# Designing a nanobody against the loops of a RidA family protein

How do you grip a surface made mostly of loops, where aromatic rings sit among charged and polar side chains? Covering a ring can be favorable, but burying its polar neighbors costs them their water unless the binder supplies new partners. That is the problem posed by this site on a RidA family protein from Paraburkholderia.

Target sequence: MTIQRTETSRRMSQAVRAGNTIYIAGQLAYDNQFADAKTQTTEILDRIDRLLAVHGANRENLVSATVWLSDIRYFHEINEVWDAWVPEGHAPGRACIESKIAFDGYKIEIQAIAYLSSDA

Starting nanobody (VHH): EVQLVESGGGLVQPGGSLRLSCAASGSTLSNANNAWYRQAPGKGRELVAGILRSGSTKYADSVKGRFTISRDNAKNTLYLQMNSLRPEDTAVYYCAFIRASRDYYELTQYWGQGTLVTVSS

Predicted starting complex, target first:
């Protein structure tokens, strides 16, 4: 089993592929700090798309997602973006919870896991 | 070493204006998101205004239309123009420099020492 890491810094990698499993680090909307929750969600999902593609995966391969909201009142608006992004019939197992995010100005953070069932 | 030095605070009457400055050294402000925060006695620190690396600006509802954040890239200085000041604007004002590392996976937030703004008659 090989381990491949993408965009590795001193303390973390943005994505890690171990065999057929791809672990996506919690994503923040770095380019849209202080923006509304929908704008931040759009950036985060674009980042997830890019990280999946680096490892030969796409949205259909998502098996798990955890969504942290700084305020649960963002639930419906971020789901408008999420629901448009998720392929029909391929929604991952998802938790969506309220929690303080470690850095000010971010309303949403998403961590995800993908799986490649037939990668040779 | 990143250093941020605020200036321009003082005592002002309600309805008055002040311009706060934040001179930065050790890094370039336009390569990061910048912000002004404030902290009134006994209260938490709150966002007043932000300016993104892109130049896009954001304001707290309580200051929208009265305060303007701007950045002078040639002088490496962040500004907050505060008009129509009210007693509830009384606080220590801090500038913040929020650097994402070049790889976007570390956030480092730097603060100045603060400058006091007092709005009273």
């Amino acid at each position: 089993m090989t381990i491949q890491r993408t965009e590795t810094s001193r303390r973390m990698s943005q994505a890690v592929r171990a065999g057929n499993t791809i672990y996506i680090a919690g994503q923040l909307a770095y380019d849209n700090q202080f923006a509304d929750a929908k704008t931040q969600t759009t950036e985060i999902l674009d980042r997830i798309d890019r990280l999946l593609a680096v490892h030969g995966a796409n949205r259909e391969n998502l098996v798990s997602a955890t969504v942290w909201l700084s305020d649960i009142r963002y639930f419906h608006e971020i789901n408008e973006v999420w629901d448009a992004w998720v392929p029909e019939g391929h929604a991952p197992g998802r938790a969506c919870i309220e929690s303080k995010i470690a850095f000010d100005g971010y309303k949403i953070e998403i961590q995800a896991i993908a799986y490649l069932s037939s990668d040779a | 070493e990143v250093q941020l030095v605020e200036s321009g605070g003082g005592l002002v009457q309600p309805g008055g204006s002040l311009r706060l400055s934040c001179a930065a050294s050790g890094s370039t402000l336009s390569n990061a998101n910048n912000a002004w925060y404030r902290q009134a006695p006994g209260k938490g620190r709150e966002l007043v205004a932000g300016i993104l690396r892109s130049g896009s600006t954001k304001y707290a509802d309580s200051v929208k239309g009265r305060f303007t954040i701007s950045r002078d890239n040639a002088k490496n200085t962040l500004y907050l123009q505060m008009n129509s000041l009210r007693p509830e604007d009384t606080a220590v004002y801090y500038c913040a420099f929020i650097r994402a590392s070049r790889d976007y996976y570390e956030l480092t937030q730097y603060w100045g020492q603060g400058t006091l703004v007092t709005v009273s008659s």

All structures and binding effects here are computed, and none has been measured. Residues are numbered sequentially along each chain, not by an antibody scheme. Mutations are always in the binder, and each trial is compared with the best design so far, called the reference.

## Trial 1: L107H

The predicted effect of L107H, in CDR3, is neutral, so the starting design remains the reference. Histidine lies against the target's Tyr30, Phe103 and Tyr106, just as leucine does, suggesting that this aromatic cluster tolerates a more polar partner. Elsewhere, the binder gains packing on target Phe34 and Tyr30 but loses the salt bridge from its Glu106 to target Arg11.

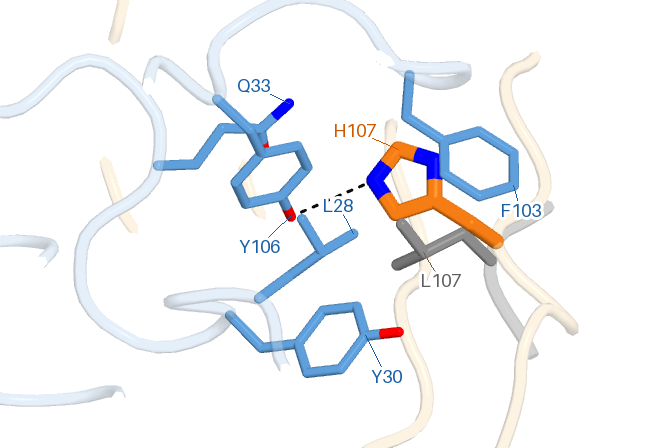
L107H near target Tyr30, Phe103 and Tyr106, with the old side chain in gray, the new one in orange and target residues in blue. Here and below, any dashes link polar atoms that lie close in one sampled model; the discussion ignores those that don't recur across predictions.

## Trial 2: K58Y + Y105K

K58Y + Y105K has a positive predicted effect and becomes the reference. In CDR2, Tyr58 inherits lysine's contacts with target Phe34 and Ala35, where a ring is plausibly a better cover than a charged chain. In CDR3, Lys105 still touches target Glu7 and Ser9, leaves Gln14, and trades tyrosine's hydrogen bond to Glu7 for one to the Thr8 backbone. The binder's Leu52 also reaches Phe34. Either mutation could be responsible for the gain.

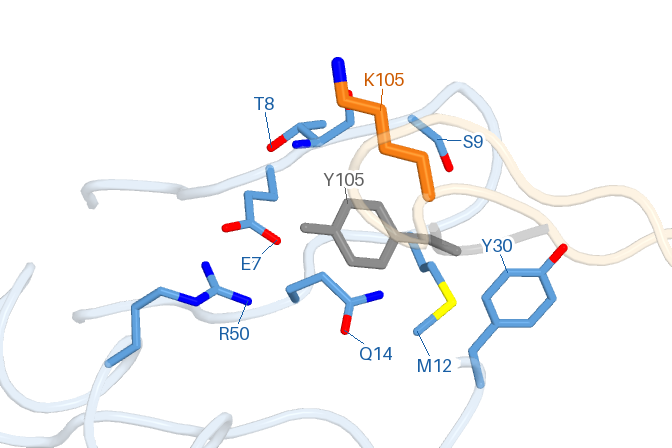
Y105K beside target Glu7, Thr8, Ser9 and Gln14.

## Trial 3: L52F + R53F

For the CDR2 pair L52F + R53F, the predicted effect is strongly negative. In the reference, Leu52 rests on target Asn32, Gln33 and Phe34, while Arg53 forms a salt bridge with target Asp31. The variant has no reliable placement, so its contacts cannot be read. Crowding at 52 and loss of the charge pair are both possible causes.

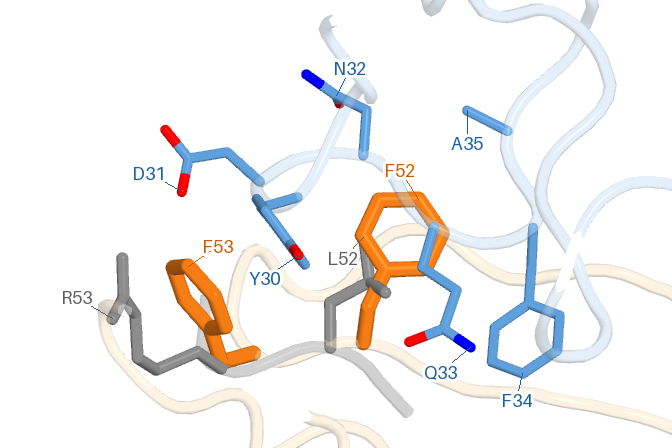
L52F + R53F with the target stretch from Tyr30 to Ala35.

## Trial 4: N33L + A35W

N33L + A35W, in CDR1, also has a strongly negative predicted effect, and no dependable binding geometry emerges. The binder's Asn33 normally hydrogen-bonds to target Gln33 and the Tyr30 backbone, which a leucine side chain cannot do. The binder's Ala35 sits against target Phe34, probably with too little room for tryptophan.

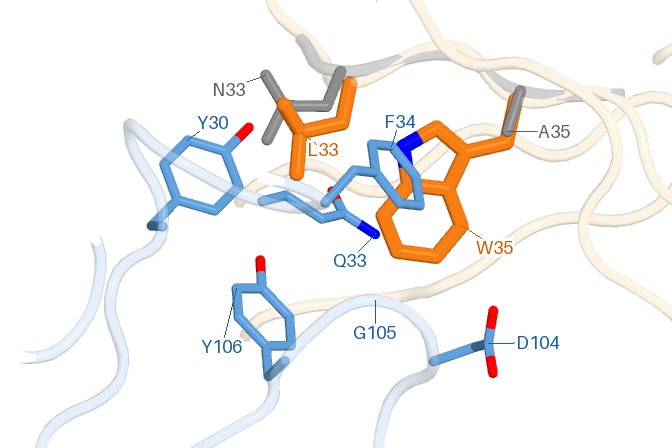
N33L + A35W laid onto the earlier design's pose, near target Tyr30, Gln33 and Phe34.

## Trial 5: I98L + L107M

With I98L + L107M in CDR3, the predicted effect is positive, and both mutations are carried forward. Ile98 contacts target Gln33, whereas Leu98 meets Phe34, a more natural partner for a hydrocarbon. Leu107 touches target Tyr30 and Phe103 in the outgoing reference, and Met107 adds Tyr106. Methionine's flexible chain may settle more easily among the rings, though this trial cannot divide the credit.

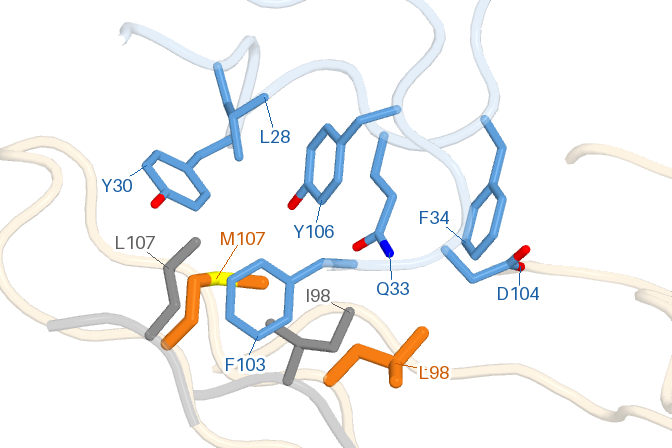
I98L + L107M among target Tyr30, Gln33, Phe34, Phe103 and Tyr106.

## Trial 6: L52G

On its own, L52G has a large negative predicted effect. Leucine covers target Asn32, Gln33 and Phe34, while glycine only grazes the last two. The binder shifts, picking up contacts through its Asn33 and Ser56, but its Tyr58 leaves target Ala35 and its Met107 leaves target Tyr30. This suggests that Leu52 helps seat the whole nanobody.

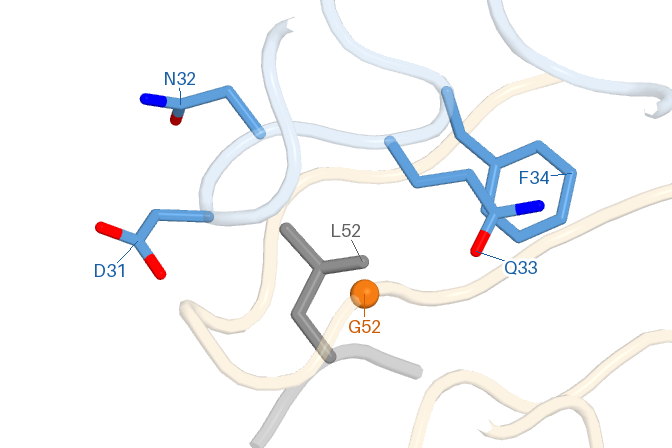
L52G beside target Asn32, Gln33 and Phe34.

## Trial 7: Y104T

Y104T, in CDR3, comes out neutral in predicted effect and is not kept. Tyrosine lies against target Gln14, Leu28, Tyr30 and Arg47, with a hydrogen bond to Arg47. Threonine instead makes a backbone hydrogen bond to target Arg11. Giving up so much packing at no apparent cost hints that the tyrosine is not a firm anchor.

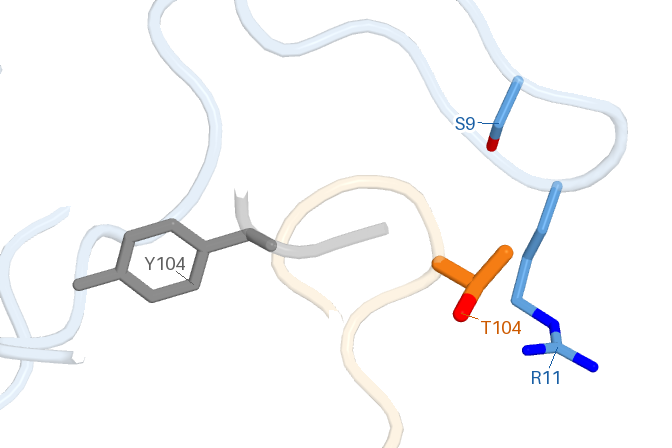
Y104T near target Ser9 and Arg11, with the old binder laid onto the new pose.

## Trial 8: A35V + L98I

The predicted effect turns sharply negative with A35V + L98I. The binder's Val35 still touches target Phe34, but Ile98 loses that ring and only brushes Gln33 and Phe103. Binder Met107 gains target Leu28, while binder Tyr58 loses target Ala35. Both new side chains branch close to the backbone, which may spoil the fit around Phe34.

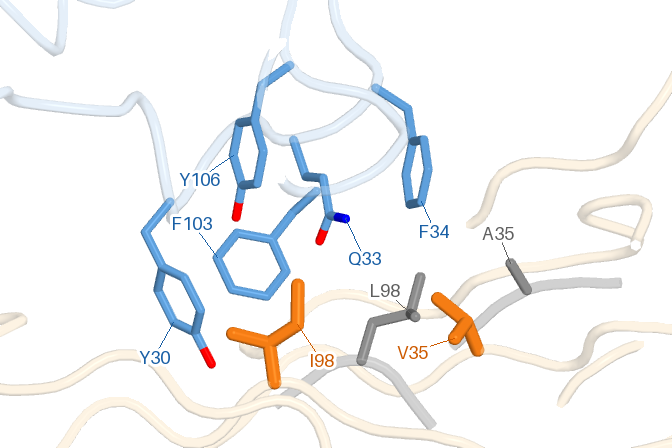
A35V + L98I near target Gln33, Phe34 and Phe103.

## Trial 9: D103T

D103T makes no real difference: its predicted effect is neutral, and the reference stands. This CDR3 aspartate hardly reaches target Glu7 and Gln14, and threonine only skims Glu7. Removing an acid near another acid might seem helpful, but the position is probably too peripheral for that to matter.

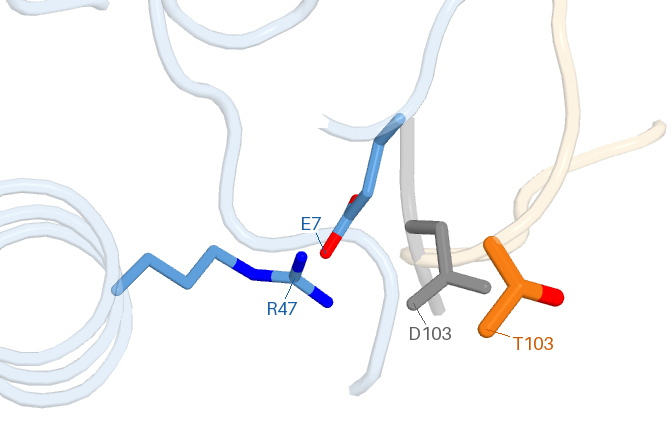
D103T with target Glu7 and Arg47.

## Trial 10: Q109E

Q109E yields a positive predicted effect and joins the reference. Glutamine and glutamate both rest on target Phe103 from this position in CDR3. The gain belongs to this one mutation, but the contacts do not explain it. The added charge might act on the loop's conformation or through longer-range electrostatics.

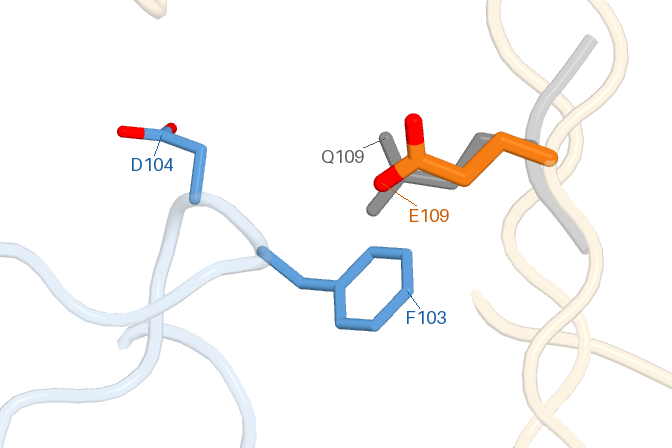
Q109E beside target Phe103 and Asp104.

## Trial 11: A35G + R53H

For A35G + R53H, the predicted effect is negative. Without its methyl group, binder position 35 loses touch with target Phe34. His53 gains a hydrogen bond to target Asp31, which Arg53 only just reaches in this reference. The lost packing is a plausible cause, although histidine's weaker charge could also contribute.

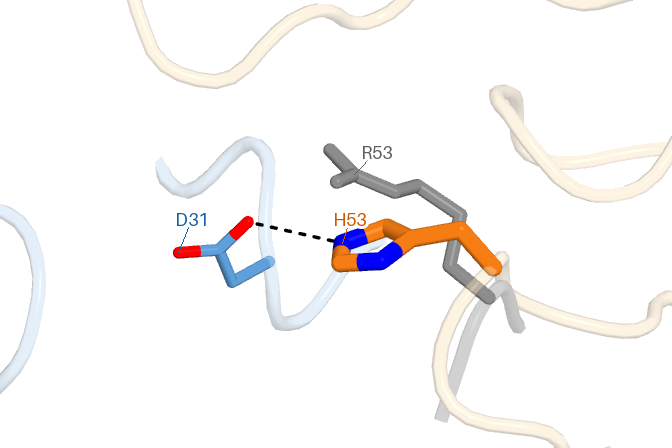
R53H beside target Asp31.

## Trial 12: R99Y + Y104T

The CDR3 pair R99Y + Y104T has a positive predicted effect, giving a new reference. Neither arginine nor tyrosine at 99 holds a steady target contact, and by now neither does Tyr104. Thr104, however, nestles against target Glu7, Thr8 and Ser9 and makes a backbone hydrogen bond to Gln14. The binder's Lys105 now lies on target Gln14 and Tyr30, albeit near the like charge of Arg47.

CDR3 appears to have settled differently. Since Y104T alone is neutral in an earlier background, the gain may depend on Tyr99 or Glu109.

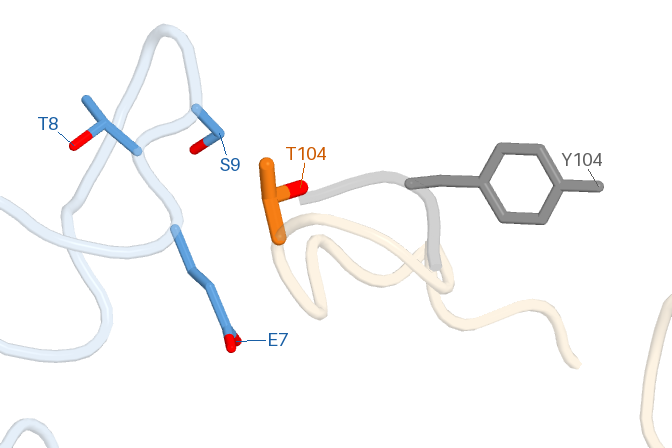
Y104T near target Glu7, Thr8 and Ser9, with the old binder laid onto the new pose.

## Trial 13: A100I + D103T

A100I + D103T, both in CDR3, is neutral in predicted effect and is set aside. Ile100 touches target Tyr30 as alanine does, and position 103 stays marginal. The binder's Leu98 moves from target Phe34 to Phe103 and Tyr106, and its Lys105 gains a salt bridge to Glu7. Meanwhile, binder Asn33 and Thr104 lose their hydrogen bonds to target Tyr30 and Gln14, respectively. The gains and losses seem to cancel.

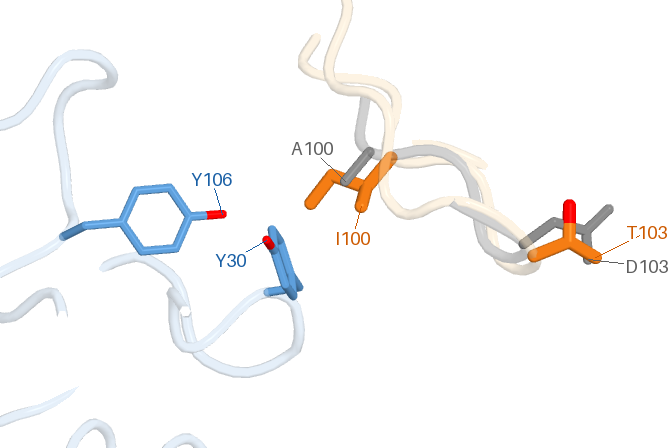
A100I + D103T, with target Tyr30 and Tyr106.

## Trial 14: A32T + D103T

Combining A32T + D103T gives a negative predicted effect. Position 32, in CDR1, has no stable target contact before or after, and Thr103 merely grazes target Glu7 and Gln14. The binder's Met107 loses target Leu28. Because D103T is tolerated in other trials, suspicion falls on A32T, perhaps through loop shape, but the contacts offer little explanation.

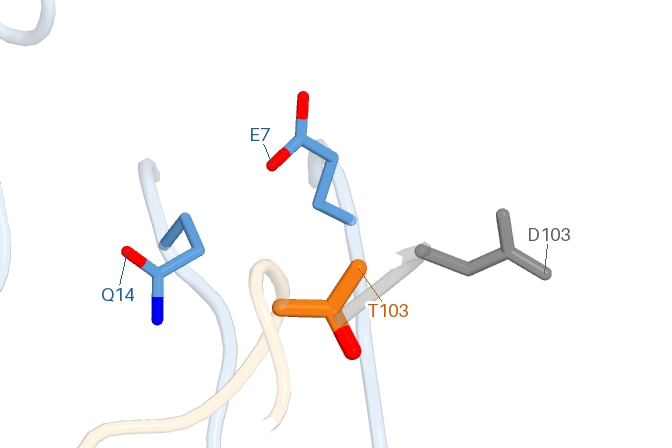
D103T near target Glu7 and Gln14, with the old binder laid onto the new pose.

## Trial 15: R53H + E106K

The predicted effect of R53H + E106K is strongly negative. Arg53 forms a salt bridge to target Asp31 in this reference, and histidine reduces that to a hydrogen bond. In CDR3, Glu106 rests on target Ser9, while Lys106 finds no lasting partner, possibly because target Arg10 and Arg11 repel it. The damage spreads: binder Asn33 loses its bond to the target's Tyr30 backbone, binder Ala35 leaves Phe34, and binder Thr104 leaves Glu7.

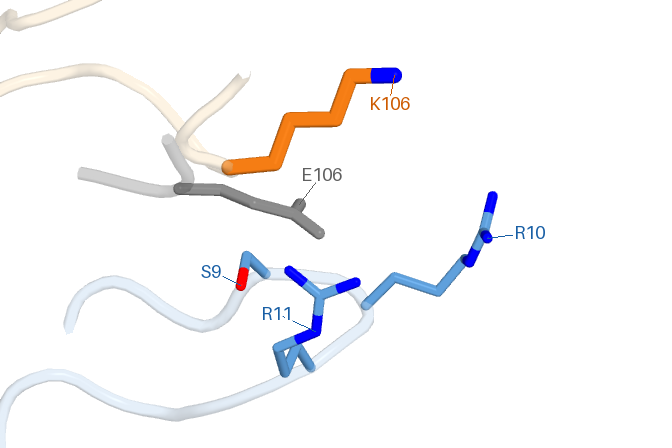
E106K near target Ser9, Arg10 and Arg11.

## Trial 16: A100Y + K105D

A100Y + K105D is negative in its predicted effect. Tyr100 keeps alanine's contact with target Tyr30. Asp105 removes lysine's like-charge pairing with target Arg47 and hydrogen-bonds to Gln14, but gives up packing on Gln14 and Tyr30. The binder's Arg102 now approaches Arg47, its Arg53 loses the salt bridge to Asp31, and its Thr104 slips off Glu7 and Thr8. Relieving one repulsion apparently does not pay for these disruptions.

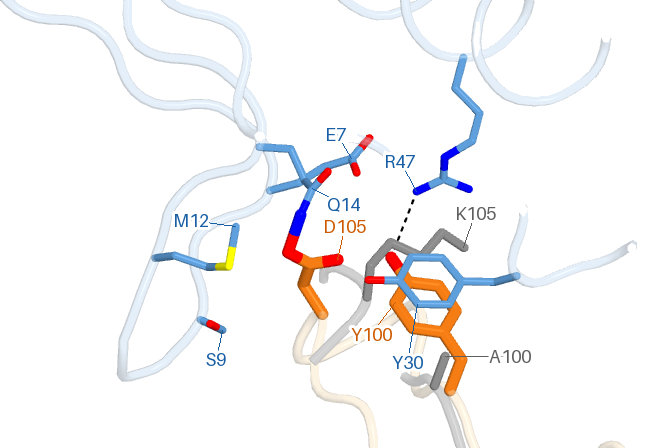
A100Y + K105D among target Glu7, Gln14, Tyr30 and Arg47.

## Trial 17: L52H + K105D

L52H + K105D has a severely negative predicted effect, with no trustworthy pose. It replaces both the leucine lying on target Asn32, Gln33 and Phe34 and the lysine lying on target Gln14 and Tyr30. A polar ring may be a poor substitute for leucine, but K105D could share the blame.

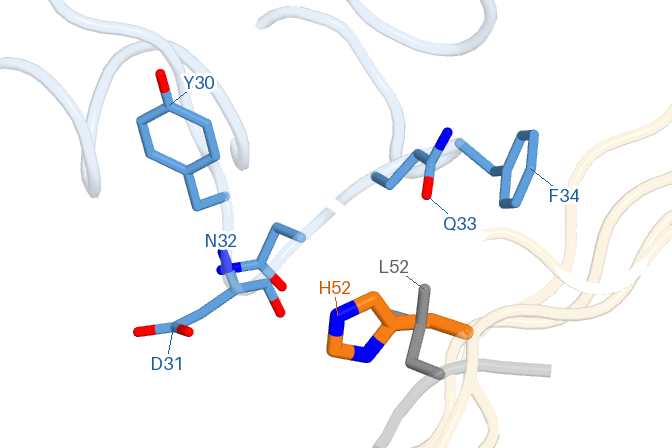
L52H beside the target stretch from Tyr30 to Phe34.

## The final design

The best design is the reference from trial 12, carrying K58Y + I98L + R99Y + Y104T + Y105K + L107M + Q109E. It is predicted to be far better than the start, and its interface is modelled with confidence.

Final sequence: EVQLVESGGGLVQPGGSLRLSCAASGSTLSNANNAWYRQAPGKGRELVAGILRSGSTYYADSVKGRFTISRDNAKNTLYLQMNSLRPEDTAVYYCAFLYASRDTKEMTEYWGQGTLVTVSS

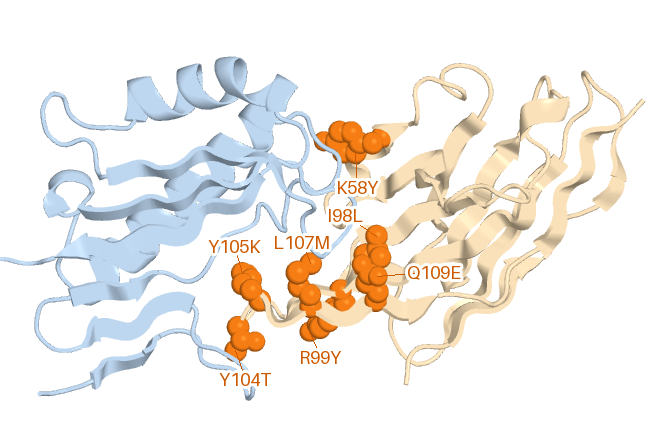
The whole final complex, with the target in pale blue, the binder in pale orange and side chains that differ from the start as orange spheres.

## What this target wants from a binder

The predictions favor a close, largely nonpolar fit around target Phe34, supplied by binder Ala35, Leu47, Leu52, Tyr58 and Leu98. Leu52 has the most direct support, since removing its side chain alone is very costly. Every variant that changes position 52 or 35 fares worse, which argues for a medium aliphatic residue at the first and alanine at the second.

A second patch, target Leu28, Tyr30, Phe103 and Tyr106, suits a flexible hydrophobe such as binder Met107. Beside it, binder Ala100 touches Tyr30, and Glu109 is preferred to glutamine against Phe103.

Around these patches, the favored design keeps specific polar partners: binder Asn33 for target Gln33 and the Tyr30 backbone, framework Tyr37 for target Asp104, and binder Arg53 for target Asp31. Along the target's Glu7 to Gln14 segment it uses a compact Thr104, a long Lys105 and an acidic Glu106, while aspartate and threonine serve about equally at binder position 103.

The predictions discourage glycine or rings at 52, resizing 35, giving up Arg53, and reversing the charges at 105 and 106. Most of that evidence comes from paired mutations, so treat these as cautions about the positions, with the blame not yet assigned to single residues.